Changing a minibinder against a Pseudoalteromonas hydrolase

The target is a hydrolase from Pseudoalteromonas, possibly a single domain of it: MNFRENINSEHSVLLVIDLQSKLAPAISSFNTTLECALQLANASAIHQIPSIITEHYKKGLGESDEKIKQALPNAQYIEKINFSACAEEGFLDTLSQFQRPHVVVIGTEAHVCVLQTCLDLLQQGYAVTVATDAIASRNTEHKAIAVEQLRQAGAVISCAETIIFQWTKKAGTSTFKQILSIVK

The starting minibinder: SPENEARNRALRGLLVQLQGLYDAVQARLNGVGFGSEEDRAKRRYFRRAMLLLIQIMADVRQEIADNE

Every structure and binding outcome here comes from prediction, not from experiment.

Q: The starting design is the first template, meaning the best design so far. In the binder's first helix, Leu21 rests against the target's Leu23 and Ala26, while Phe46 in the second helix grazes the target's Pro25. What do L21Y and F46W do?

A: They are predicted to weaken binding. Tyr21 keeps the leucine's partners, reaches the target's Arg138 and hydrogen bonds to its Glu109, and Trp46 settles on Pro25. However, binder Arg28 loses a hydrogen bond to the backbone of target Ala24, so the added bulk may disturb the neighbouring fit.

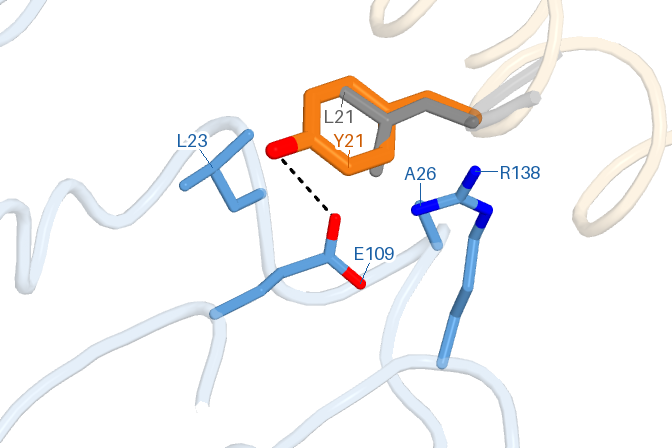
L21Y, with the old side chain in gray, the new one in orange, and the target's Leu23, Ala26, Glu109 and Arg138 in blue. Dashes in these pictures mark polar contacts in a single prediction; the text follows the consensus of the predictions, so the two can differ.

Q: Binder Ala24 sits against the target's Ala26 and Arg138, and binder Phe46 only brushes Pro25. What happens with A24V and F46M?

A: The result is a large predicted loss, and the variant cannot be placed on the target with confidence. Valine branches close to the backbone and suits a helix less well than alanine, but the methionine could also be responsible.

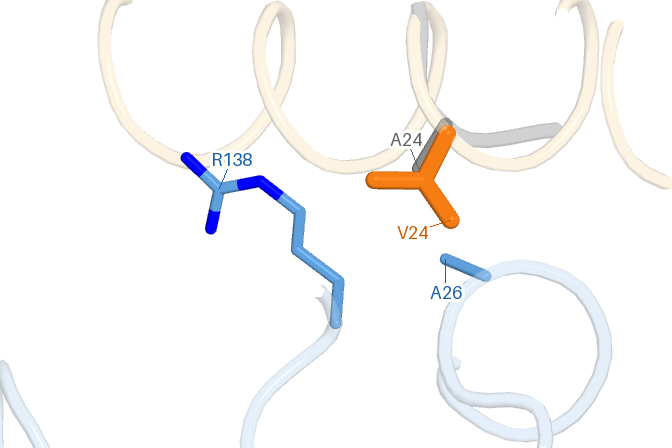
A24V laid onto the template's pose, beside the target's Ala26 and Arg138.

Q: In the first helix, Gln17 lies on the target's Phe83 and hydrogen bonds to Glu109, and Leu21 meets Leu23 and Ala26. How do Q17R and L21E fare?

A: This pair is expected to reduce affinity. The binder adopts a different pose in which neither new residue keeps a steady contact. Charges are probably hard to bury against these largely nonpolar partners.

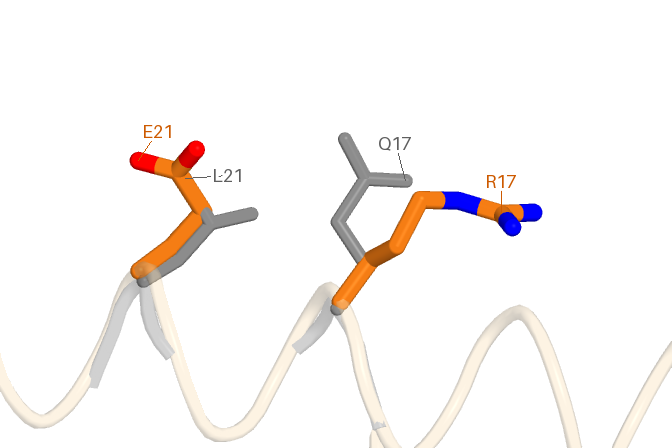
L21E and Q17R, with the template laid onto the variant's pose.

Q: What about Q17M with A24E, replacing the glutamine beside the target's Phe83 and Glu109 and the alanine beside its Ala26 and Arg138?

A: Predicted binding is about unchanged. Met17 gives up the hydrogen bond but lies against the target's His56 and Phe83, and Glu24 keeps the alanine's partners. Binder Leu11, Leu18 and Leu21 pick up packing, while Gly20 loses its backbone hydrogen bond to target Arg138. These gains and losses may cancel.

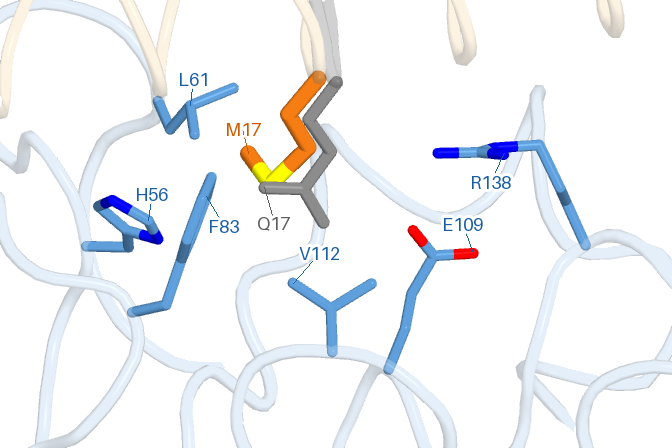
Q17M among target residues including His56, Phe83 and Glu109.

Q: Leu18, in the binder's first helix, lightly touches the target's Leu61, and binder Ala24 adjoins Ala26 and Arg138. What follows from L18G and A24F?

A: The variant ranks far lower. Its pose changes, leaving both positions without a steady contact. Glycine may loosen the helix, or a rigid ring may not fit where a flexible glutamate did.

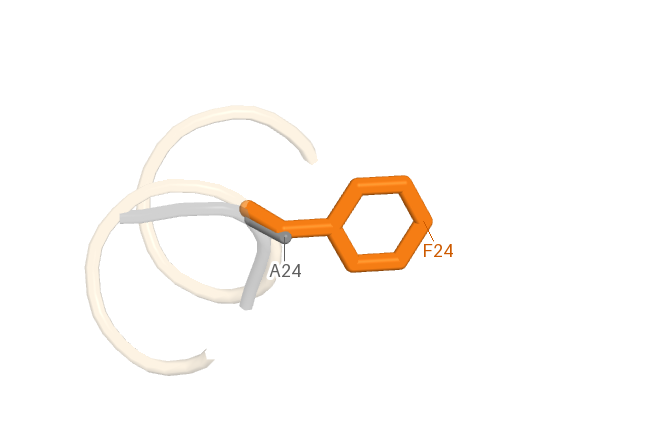
A24F, with the template laid onto the variant's pose.

Q: Earlier in that helix, Ala10 rests on the target's Ile81. What if A10L is combined with L18F, at the leucine that skims the target's Leu61?

A: Together they are predicted to diminish binding sharply. Leu10 reaches Ile81 and Asn82, and Phe18 meets Tyr57 and Leu61. Yet binder Leu11 leaves Tyr57, and Gln17 switches its hydrogen bond from Glu109 to His56. The larger side chains may nudge the helix out of its preferred seat.

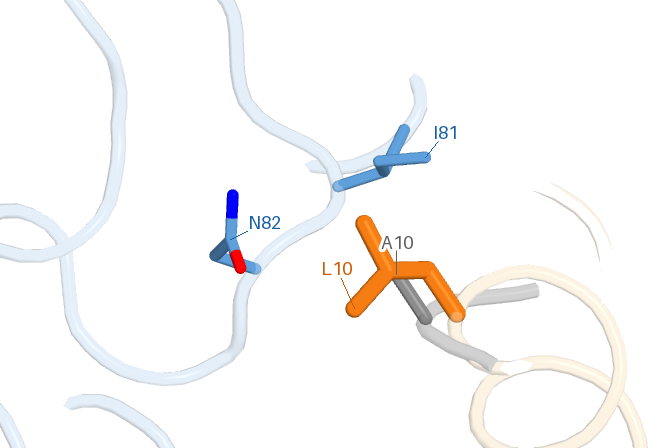
A10L next to the target's Ile81 and Asn82.

Q: Leu14 in the first helix leans on the target's Tyr57, and Tyr45 in the second leans on its Pro25. What comes of L14F and Y45F?

A: They are expected to reduce affinity greatly. The binder sits differently, and neither phenylalanine stays in contact. The contacts do not reveal whether the new ring or the missing hydroxyl matters more.

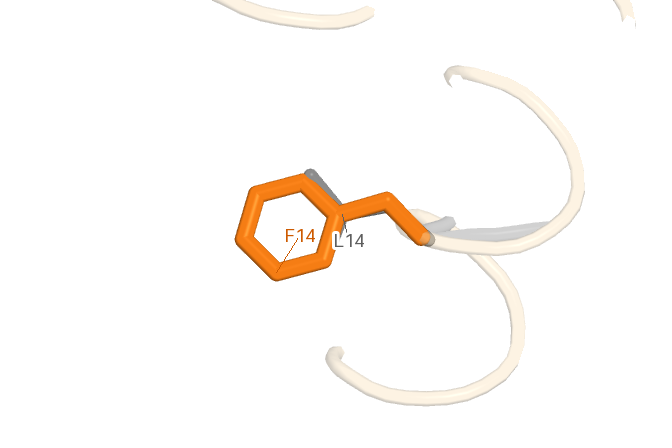
L14F, with the template laid onto the variant's pose.

Q: What does Q17W do alone, at the glutamine that touches the target's Phe83 and hydrogen bonds to Glu109?

A: It is predicted to strengthen binding, and the variant becomes the template. Trp17 fits against the target's Leu23, His56, Leu61 and Phe83 and retains a hydrogen bond to Glu109. Binder Leu18 closes on Leu61, although Leu11 leaves Tyr57. Tryptophan probably suits this pocket because its broad ring covers nonpolar surface while its NH can serve the glutamate, a combination methionine lacks.

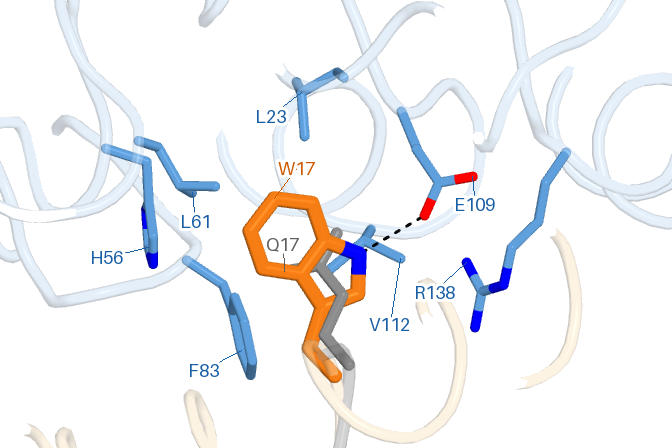
Q17W among target residues including Leu23, His56, Leu61, Phe83 and Glu109.

Q: Phe34, in a binder loop, makes no steady contact with the target. What is the effect of F34R?

A: The variant ranks level with the template and is not kept. Arg34 also stays clear of the target, which likely explains the tolerance. Binder Leu11 returns to Tyr57 without evident benefit.

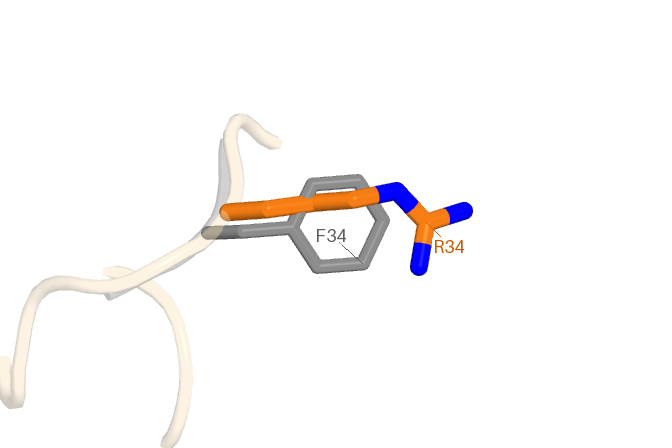
F34R, with no target residue near enough to draw.

Q: Val60, in the binder's second helix, sits against the target's Tyr57. How does V60F fare?

A: It brings a large predicted loss. Phe60 still touches Tyr57, but in the other helix Leu18 loses the target's Leu61 and Leu21 loses Leu23, while Leu14 picks up His56. The ring may act as a wedge, shifting distant contacts.

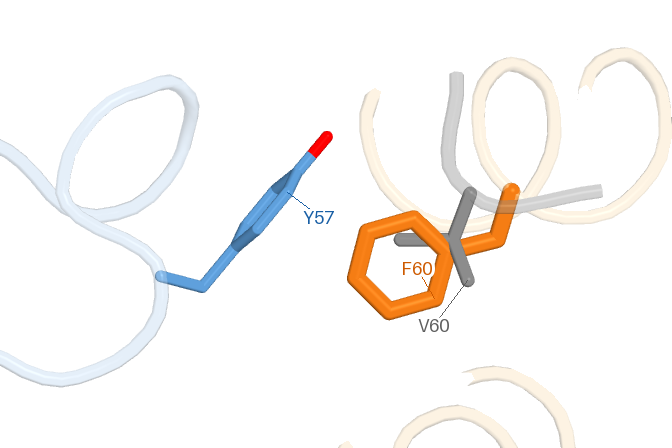
V60F beside the target's Tyr57.

Q: Arg7, early in the first helix, lies on the target's Ile81 and near its positively charged Lys59. Ile54, in the second helix, has no steady target contact. What do R7E and I54E do?

A: They are expected to enhance affinity, and both enter the template. Glu7 only grazes Ile81, Glu54 remains out of contact, and binder Glu63 now packs against Tyr57. Relief of the repulsion with Lys59 is a plausible reason, though a contribution from I54E cannot be excluded.

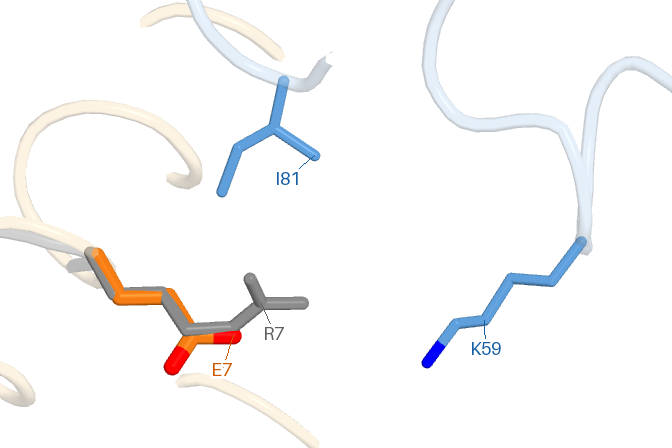
R7E with the target's Lys59 and Ile81.

Q: What if that Glu7, just brushing the target's Ile81, is replaced through E7I?

A: Predicted affinity holds about steady, and the template keeps Glu7. Ile7 touches Ile81 just as lightly, and binder Glu63 loses its packing on Tyr57. This suggests that any benefit at position 7 comes from removing arginine, with no need for a negative charge.

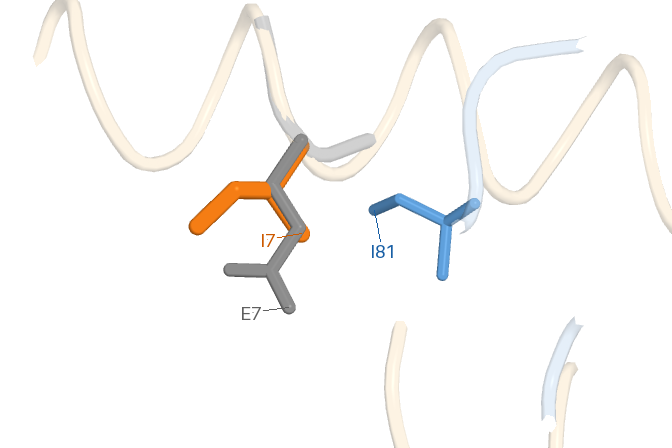
E7I near the target's Ile81.

Q: Binder Leu14 rests on the target's Tyr57. Glu63, late in the second helix, packs against Tyr57 and Lys59, with a hydrogen bond to the former and a salt bridge to the latter. What happens with L14F and E63N?

A: There is no clear predicted gain or loss, so neither is kept. Phe14 spreads across the target's His56, Tyr57 and Leu61, while binder Trp17 slips off Leu23 and Leu61, and Leu18 also leaves Leu61. Asn63 retains only the hydrogen bond. Since phenylalanine can fit at position 14, the earlier loss may reflect Y45F or the different template.

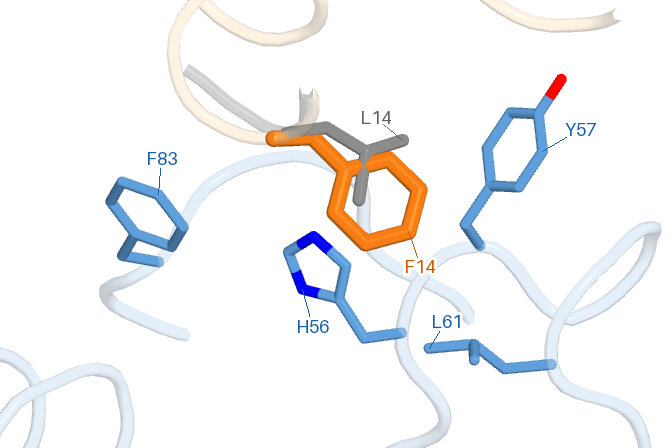
L14F with the target's His56, Tyr57, Leu61 and Phe83.

Q: Glu3, near the binder's start, has no steady target contact, and Leu52 in the second helix lies against the target's Lys22. What about E3D and L52D?

A: The ranking is about the same, and the template stands. Asp3 makes no steady contact, and Asp52 hardly reaches Lys22, forming no salt bridge despite the opposite charge. The leucine's packing there appears dispensable.

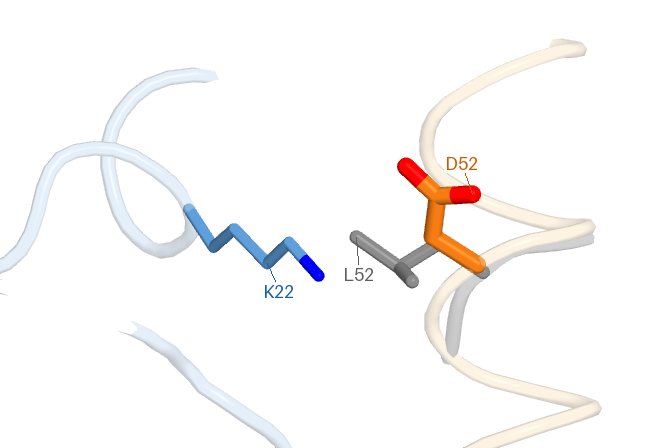
L52D near the target's Lys22.

Q: What does V60Y do to the binder valine resting on the target's Tyr57?

A: It is predicted to weaken binding severely. Tyr60 keeps that contact, but binder Glu63 loses its hydrogen bond to Tyr57, Ala10 leaves Ile81, and Leu18 leaves Leu61. As with phenylalanine, an aromatic ring seems too large here.

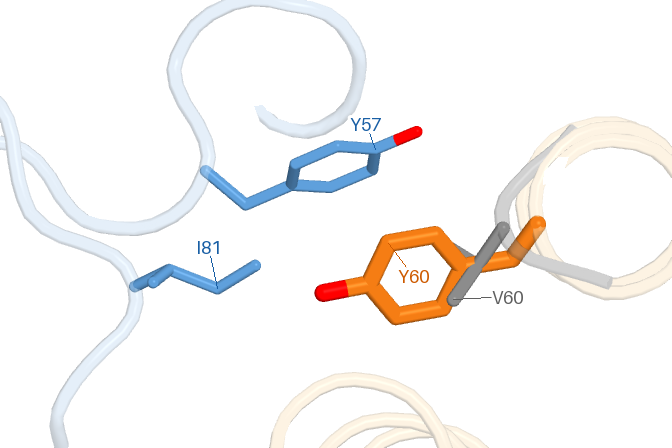
V60Y with the target's Tyr57 and Ile81.

Q: In the current template, binder Phe46 packs against the target's Pro25. What is the effect of F46R?

A: The variant ranks lower and is set aside. Arg46 makes no steady contact, and binder Arg28 also loses its packing on Pro25. A flexible, charged side chain probably covers the nonpolar proline less well than a flat ring.

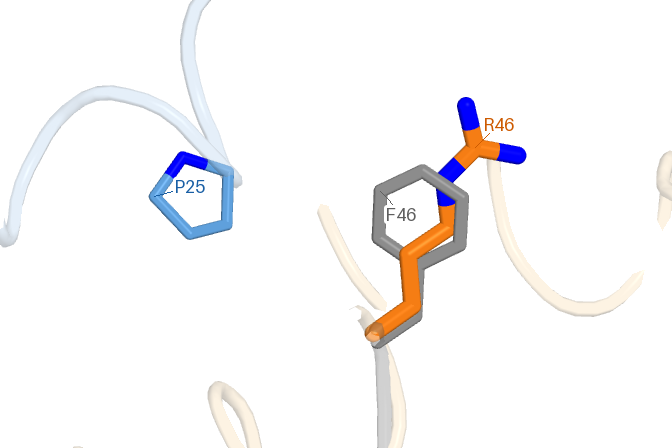
F46R near the target's Pro25.

The best design overall carries R7E, Q17W and I54E. It is predicted to bind far better than the starting design, with a confidently modelled interface.

Its sequence: SPENEAENRALRGLLVWLQGLYDAVQARLNGVGFGSEEDRAKRRYFRRAMLLLEQIMADVRQEIADNE

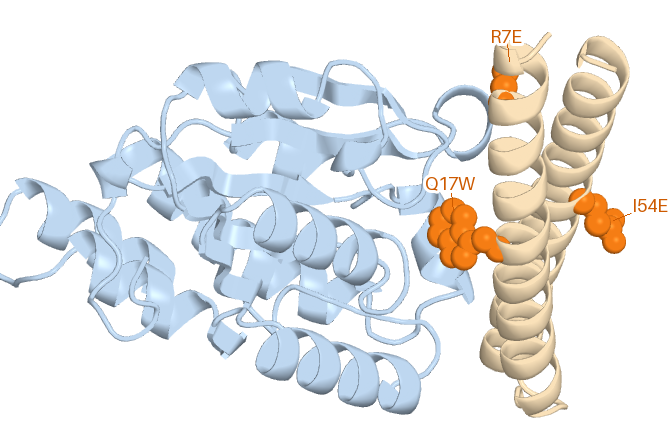
The whole final complex, with the target in pale blue, the binder in pale orange, and side chains that differ from the start as orange spheres.

The predictions favor tryptophan at binder position 17, filling the pocket formed by the target's Leu23, His56, Leu61 and Phe83 while hydrogen bonding to Glu109. Binder Leu18 and Leu21 add nonpolar packing beside it. Around the target's Pro25 and Ala26, they favor keeping the binder's Ala24, Val25, Tyr45, Phe46 and Ala49, with Arg28 hydrogen bonding to the target backbone. Around the target's Tyr57, the favored design uses nonpolar Leu14, Ile56 and Val60, with a hydrogen bond from position 63, and nearby Ala10 rests on Ile81.

The predictions argue most directly against aromatic rings at binder position 60 and arginine at 46, and more tentatively against a positive charge at 7, near the target's Lys59. Paired changes also counsel caution with charges at 17 and 21, extra bulk at 10, 18 and 21, glycine at 18, and valine or phenylalanine at 24. Positions 3, 34 and 52 appear tolerant. Added packing seems to help only when the rest of the binder stays well seated.